A glutamate on one helix of the target, a bacterial PIN domain-containing protein, forms hydrogen bonds with the backbone of a nanobody's CDR3 loop. The rest of the site mixes hydrophobic side chains with charged and polar ones.

Target: MVEVISLVDTNVLIRFLTNDRNPKYKALYSFFDSLEKGDIKAELKLIVLFQTVFVLKSYYEVPKKSIAKALLTILKLKGLKIKDKKIVIRTLELWNTHNIEIVDCYLIACLENDKQHLLYSYDRDFDKHNIRRKEP

Starting nanobody: EVQLVESGGGLVQPGGSLTLSCAASGFDGDFLYTAWYRQAPGKKRELVAGITIVGIANYMDSVKGRFTISRDNAKNSVYLQMNSLRAEDTAVYYCATFLGAGGGPSFVWGQGTLVTVSS

Predicted complex (target, then binder):
Amino acid sequence: MVEVISLVDTNVLIRFLTNDRNPKYKALYSFFDSLEKGDIKAELKLIVLFQTVFVLKSYYEVPKKSIAKALLTILKLKGLKIKDKKIVIRTLELWNTHNIEIVDCYLIACLENDKQHLLYSYDRDFDKHNIRRKEP
Amino acid sequence: EVQLVESGGGLVQPGGSLTLSCAASGFDGDFLYTAWYRQAPGKKRELVAGITIVGIANYMDSVKGRFTISRDNAKNSVYLQMNSLRAEDTAVYYCATFLGAGGGPSFVWGQGTLVTVSS
Repeated sequence: MVEVISLVDTNVLIRFLTNDRNPKYKALYSFFDSLEKGDIKAELKLIVLFQTVFVLKSYYEVPKKSIAKALLTILKLKGLKIKDKKIVIRTLELWNTHNIEIVDCYLIACLENDKQHLLYSYDRDFDKHNIRRKEP
Repeated sequence: EVQLVESGGGLVQPGGSLTLSCAASGFDGDFLYTAWYRQAPGKKRELVAGITIVGIANYMDSVKGRFTISRDNAKNSVYLQMNSLRAEDTAVYYCATFLGAGGGPSFVWGQGTLVTVSS
């Protein structure tokens, strides 16, 4: 069953993390205060998290290490919900410690504790991780 | 439980420099946002500078080019380097931090440190 709750857009995260002091966004810190306390609940979709990574890395030129730290901290907010949170946290940890694209880190995180399923891929670099791989 | 302690305030002549520091105790996480505020006697508290967890800083216009905010990636510490100090910079300086603790207070304030710029 899919539960639908309020969502957080990429630009909300970007404005908060880049300290946009434009008066139009003055309620932004109150909103994040409500998320921290759990007074407001909102979902962060995985695609929005990845988009946030891309924007911070490519446009703002934020170092990967700082992006990972920021997002791992954001995931601690009491009102912020994300599906498969443990997998997402592991994705960010893998991404932070390896020279691997974040999507590939996500695939590894999904499979590293799953003995029933494997990754279909031509990329032998996945063999360095605790997952099963097979060419199609 | 979480306490912020400012330090580095004092008496300095115009044109001098001071470094303020803001350190946390009772918290084993990272700050999402830290800002320095100041309040002179009879005046409203004003935002001086802020820095986010991704290292992006903003300043009020009157301190741009004179003050630098920075954070130590290895510590829960934030610094305000104040150069070319002027009499109008005299104030009590407070640090305030937005925590990402998950259910605790969002903003935590320090007790303040006095900066006096006088001949």

All structures and binding effects here are computed, not measured. Numbering runs sequentially along each chain, without an antibody scheme.

That glutamate is Glu36. Elsewhere, the binder's CDR1 forms a salt bridge with target Lys69, and CDR2 lies against target Leu17 and Thr18. Each variant is made from the template, the best design so far.

## Variant 1: Position 102

Q: What does glycine 102 to leucine, in CDR3, do to predicted affinity?

A: It lowers it. The glycine backbone hydrogen-bonds to target Glu36, whereas leucine only grazes that residue. The loop may need glycine's flexibility here.

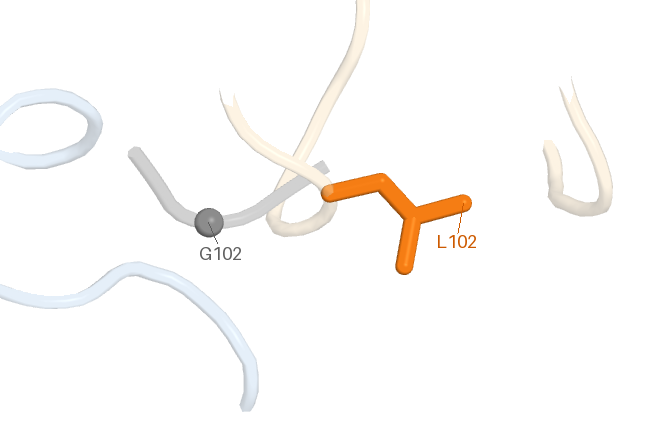
Glycine 102 to leucine, with the old binder overlaid on the new pose; close-ups show old side chains in gray, new in orange and target residues, none near enough here, in blue. Dashes in these pictures mark polar contacts in a single prediction; a bond that most other predictions lack is treated as absent in the text.

## Variant 2: Positions 99 and 104

Q: How would you rate leucine 99 to proline with glycine 104 to valine, both in CDR3?

A: Harmful, by prediction. Both positions remain marginal to the interface, but binder Gly102 loses its hydrogen bond to target Glu36. Either stiffer residue could be reshaping the loop.

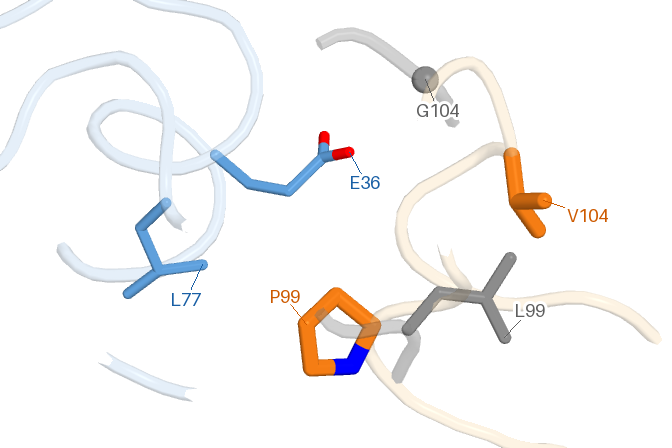
Leucine 99 to proline and glycine 104 to valine, with target Glu36 and Leu77.

## Variant 3: Positions 100 and 105

Q: Is glycine 100 to threonine with proline 105 to lysine, in CDR3, expected to increase affinity?

A: No, a decrease is expected. Threonine settles against target Thr73, and binder Asp30 gains a salt bridge with target Lys76. Proline skimmed target Glu36, while lysine finds no stable partner. The contacts do not explain the decline.

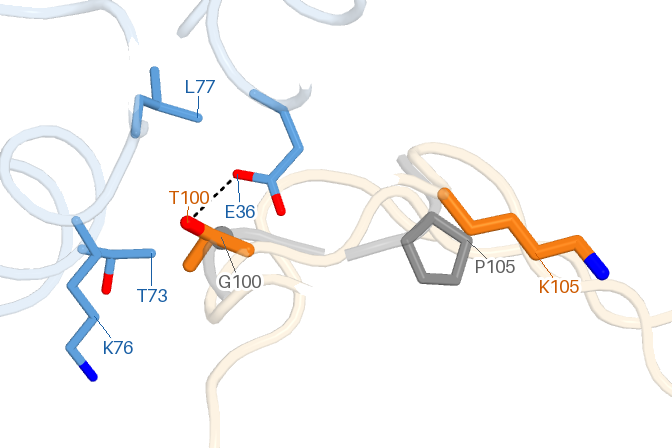
Glycine 100 to threonine and proline 105 to lysine, with target Glu36, Thr73, Lys76 and Leu77.

## Variant 4: Position 106

Q: Does serine 106 to histidine, in CDR3, make a better binder than the template?

A: No, it is modelled as a poorer one. Histidine still rests on target Asp33 but lacks serine's hydrogen bond to it. A small hydroxyl probably suits that carboxylate better.

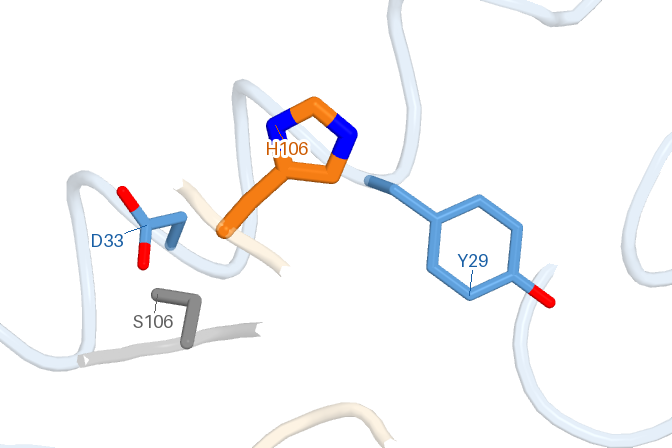
Serine 106 to histidine, with the old binder overlaid on the new pose beside target Tyr29 and Asp33.

## Variant 5: Position 53

Q: What does isoleucine 53 to arginine, in CDR2, do to computed affinity?

A: It lowers it sharply. Isoleucine lies against target Lys69, Ala70 and Thr73. The variant cannot be placed reliably, so its contacts are unknown, but a long, positive side chain plausibly fits badly beside that lysine.

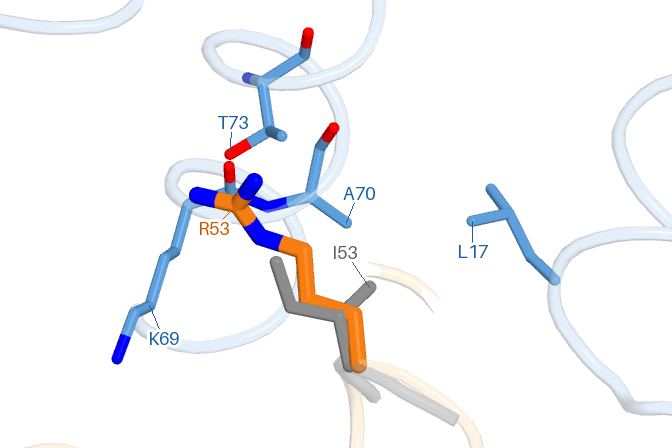
Isoleucine 53 to arginine, overlaid on the earlier pose with target Leu17, Lys69, Ala70 and Thr73.

## Variant 6: Position 100

Q: How does glycine 100 to alanine rate as a change to binding?

A: It is predicted to be beneficial, and this variant becomes the template. Glycine hardly reached the target, while alanine nestles against target Thr73 and Leu77. Its methyl group seems to fill a small gap, outweighing a lost hydrogen bond between binder Asn58 and target Asn19.

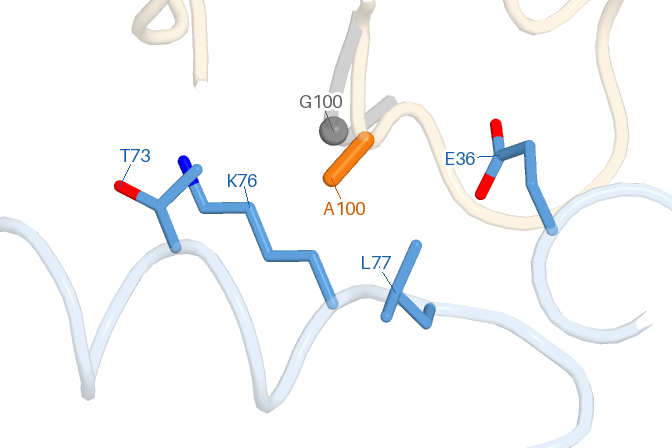
Glycine 100 to alanine, with target Glu36, Thr73, Lys76 and Leu77.

## Variant 7: Positions 33 and 106

Q: Should we expect higher affinity from tyrosine 33 to asparagine, in CDR1, with serine 106 to threonine?

A: No, little change is expected, and the template stays. Asparagine adds hydrogen bonds to target Tyr29 and the Phe16 backbone, and threonine keeps the bond to target Asp33. However, binder Phe98 loses packing with target Phe16, as does binder Ala100 with target Thr73. Gains and losses may cancel.

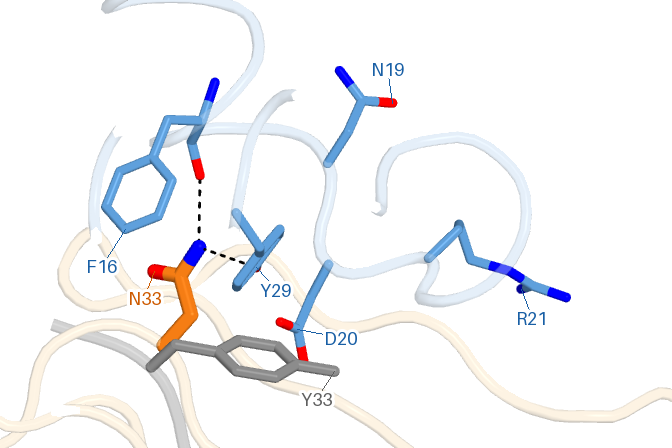
Tyrosine 33 to asparagine, with target Phe16, Asn19, Asp20, Arg21 and Tyr29.

## Variant 8: Position 107

Q: Is the phenylalanine 107 to tryptophan version a better binder than the template?

A: Yes, it is predicted to be, and the substitution is kept. Both rings at this CDR3 position lean on target Tyr29. No new partner appears, but the larger indole may cover that tyrosine more fully.

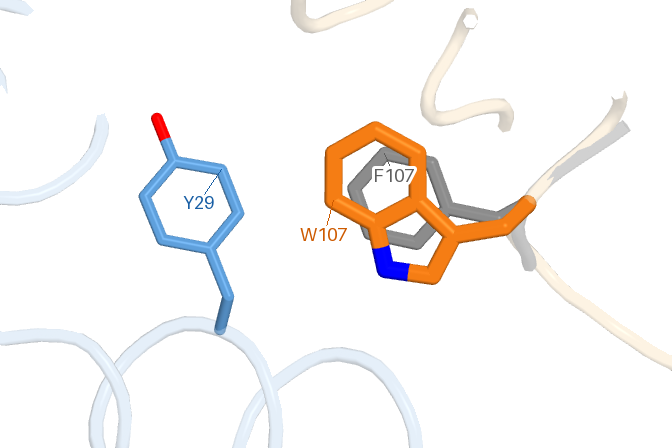
Phenylalanine 107 to tryptophan, with target Tyr29.

## Variant 9: Position 103

Q: What happens to modelled affinity with glycine 103 to lysine, in CDR3?

A: It falls. The glycine backbone hydrogen-bonds to target Glu36, which lysine scarcely reaches despite its opposite charge. Binder Gly102 also loses a backbone bond to target Lys76, suggesting a distorted loop.

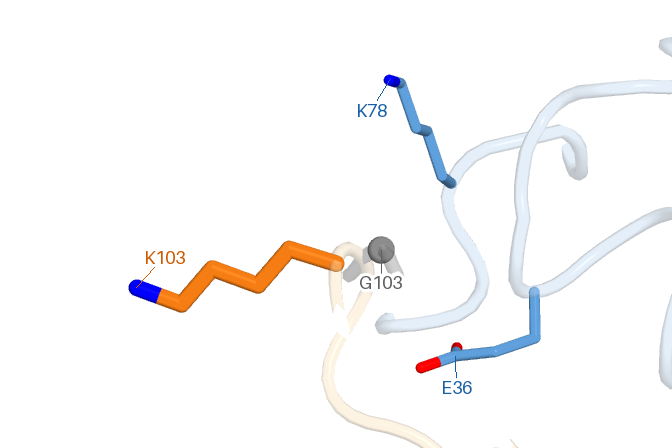
Glycine 103 to lysine, with target Glu36 and Lys78.

## Variant 10: Positions 33 and 52

Q: How would you judge tyrosine 33 to alanine with threonine 52 to valine?

A: The pair is predicted to be harmful. Alanine still touches target Tyr29. Valine preserves threonine's packing in CDR2 but has no hydroxyl to bond with the backbone of target Leu17. That loss may matter, though neither substitution is tested alone.

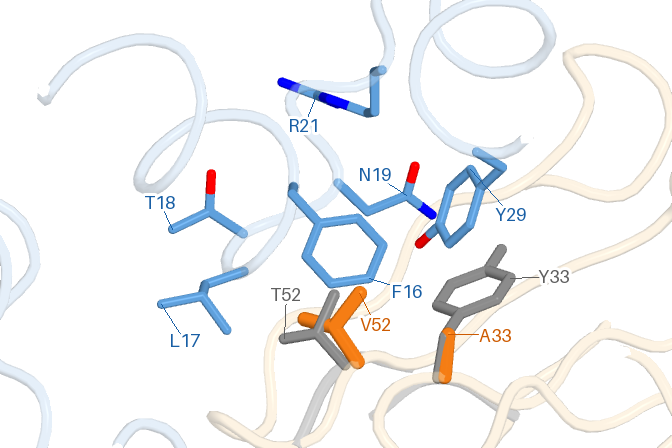
Threonine 52 to valine and tyrosine 33 to alanine, with target residues including Leu17, Thr18 and Tyr29.

## Variant 11: Position 103

Q: Is glycine 103 to serine expected to raise affinity?

A: No, a drop is expected. Serine loses the same backbone bonds to target Glu36 as lysine did, and the neighbouring bond to target Lys76 goes too. The turn probably needs a backbone shape that glycine adopts most easily.

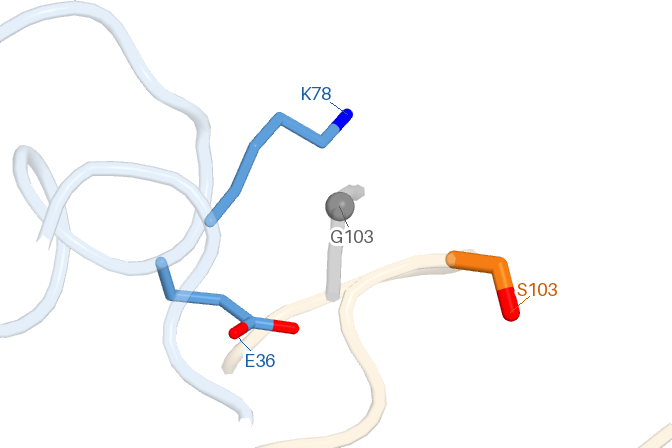
Glycine 103 to serine, with target Glu36 and Lys78.

## Variant 12: Position 102

Q: Would glycine 102 to arginine bind better than the template?

A: No, it is computed to be far poorer. Arginine still hydrogen-bonds to target Glu36 and Lys76 but brings its positive charge near target Lys85. The loop's backbone-to-backbone bonds with the target also disappear, so repulsion and distortion may both contribute.

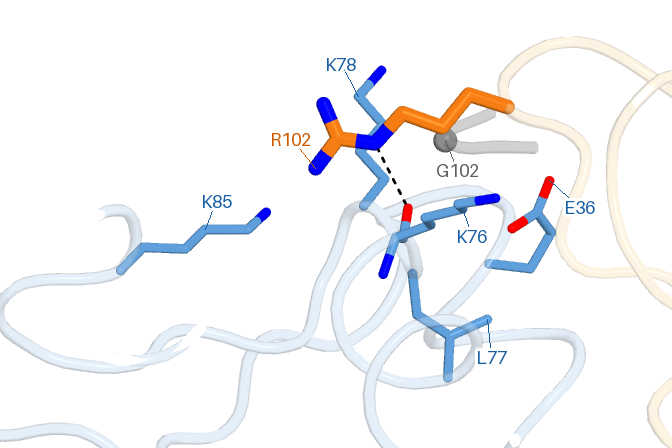
Glycine 102 to arginine, with target Glu36, Lys76, Leu77, Lys78 and Lys85.

## Variant 13: Position 30

Q: What does aspartate 30 to leucine, in CDR1, do to predicted affinity?

A: It lowers it greatly. Aspartate forms a salt bridge with target Lys69, which uncharged leucine cannot do. That is a likely cause, although the variant yields no dependable structure to inspect.

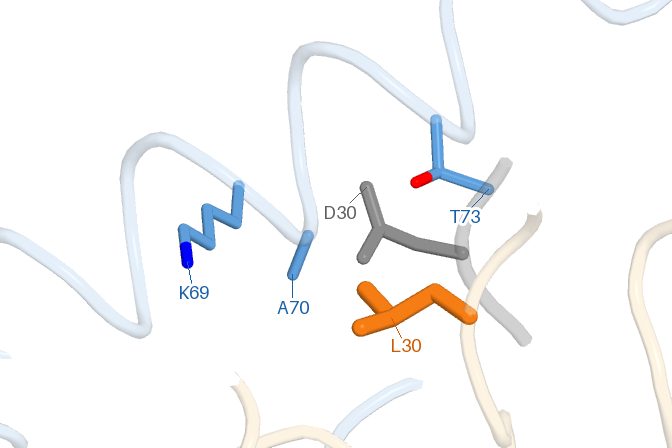
Aspartate 30 to leucine, with target Lys69, Ala70 and Thr73.

## Variant 14: Positions 54 and 56

Q: How do valine 54 to leucine and isoleucine 56 to phenylalanine, in CDR2, rate together?

A: Beneficial, as modelled, and both join the template. Valine touched target Val62, while leucine also reaches target Leu17, Leu56, Ser66 and Ala70. Phenylalanine keeps isoleucine's contact with target Thr18 and adds Tyr60 and Val62. The larger pair appears to fill this mostly hydrophobic patch better, though the credit cannot be divided.

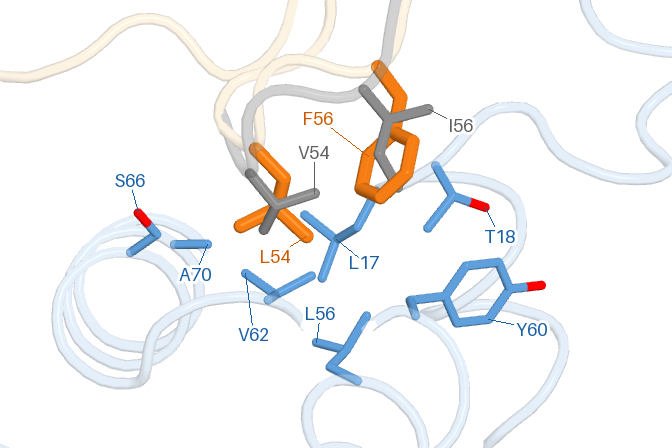
Valine 54 to leucine and isoleucine 56 to phenylalanine, with target residues including Leu17, Leu56, Tyr60 and Val62.

## Variant 15: Positions 100 and 103

Q: Is alanine 100 to arginine with glycine 103 to tyrosine expected to increase affinity?

A: No, a large decrease is expected. Arginine gives up alanine's packing, now against target Lys76 and Leu77, and finds no lasting contact. Tyrosine loses glycine's bonds to target Glu36. Both may be too bulky for this loop.

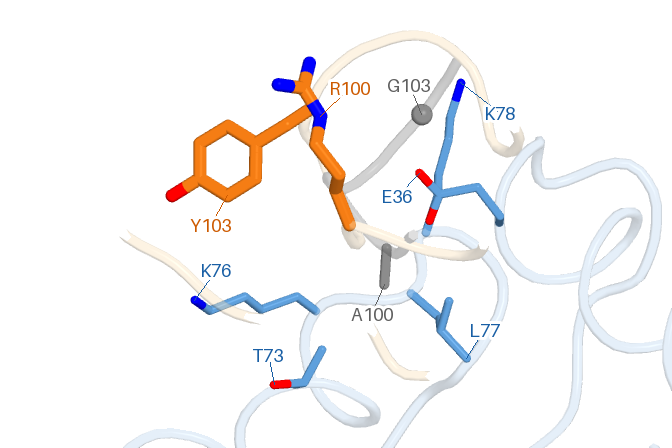
Alanine 100 to arginine and glycine 103 to tyrosine, with target residues including Glu36, Lys76 and Leu77.

## Variant 16: Positions 56 and 107

Q: Does phenylalanine 56 to valine with tryptophan 107 to leucine improve on the template?

A: No, its predicted binding is much weaker. Valine keeps target Thr18 but loses Tyr60 and Val62, and leucine no longer holds target Tyr29. The smaller side chains probably cannot span the gaps that the rings filled.

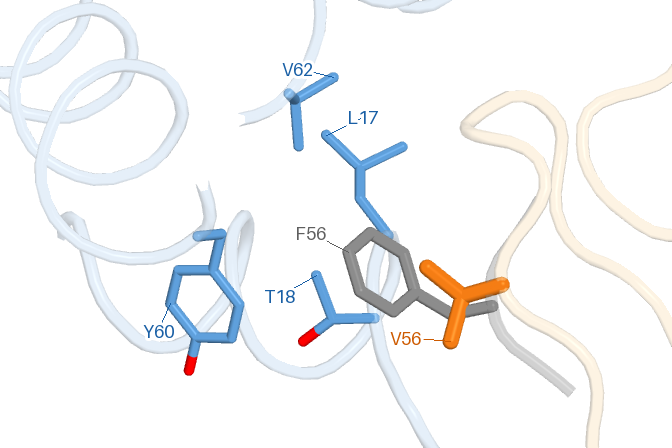
Phenylalanine 56 to valine, with target Leu17, Thr18, Tyr60 and Val62.

## What the target wants

The best design is variant 14, predicted to bind far better than the start. It carries glycine 100 to alanine, phenylalanine 107 to tryptophan, valine 54 to leucine and isoleucine 56 to phenylalanine.

Final nanobody: EVQLVESGGGLVQPGGSLTLSCAASGFDGDFLYTAWYRQAPGKKRELVAGITILGFANYMDSVKGRFTISRDNAKNSVYLQMNSLRAEDTAVYYCATFLAAGGGPSWVWGQGTLVTVSS

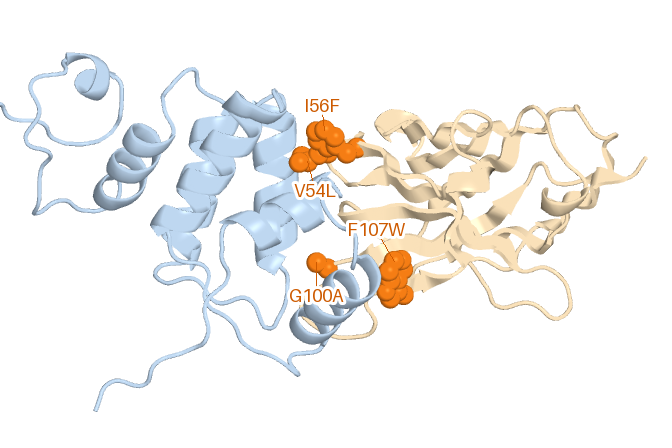
The final complex, with the target pale blue, the binder pale orange and the substituted side chains as orange spheres.

In CDR2, the predictions favor hydrophobic side chains: isoleucine at 53, and leucine at 54 with phenylalanine at 56 around target Val62. In CDR3, they favor a small alanine at 100 against target Leu77, tryptophan at 107 against target Tyr29, and glycines at 102 and 103, whose backbone bonds to target Glu36 and Lys76. Binder Leu32 and Phe98 cover target Phe16 but are never varied.

The favored polar contacts are aspartate at 30 for target Lys69, a small hydroxyl at 106 for target Asp33, and possibly threonine at 52 for the backbone of target Leu17. The predictions discourage replacing glycine 102 or 103, shrinking the aromatics at 56 and 107 together, and placing arginine near the target's lysines.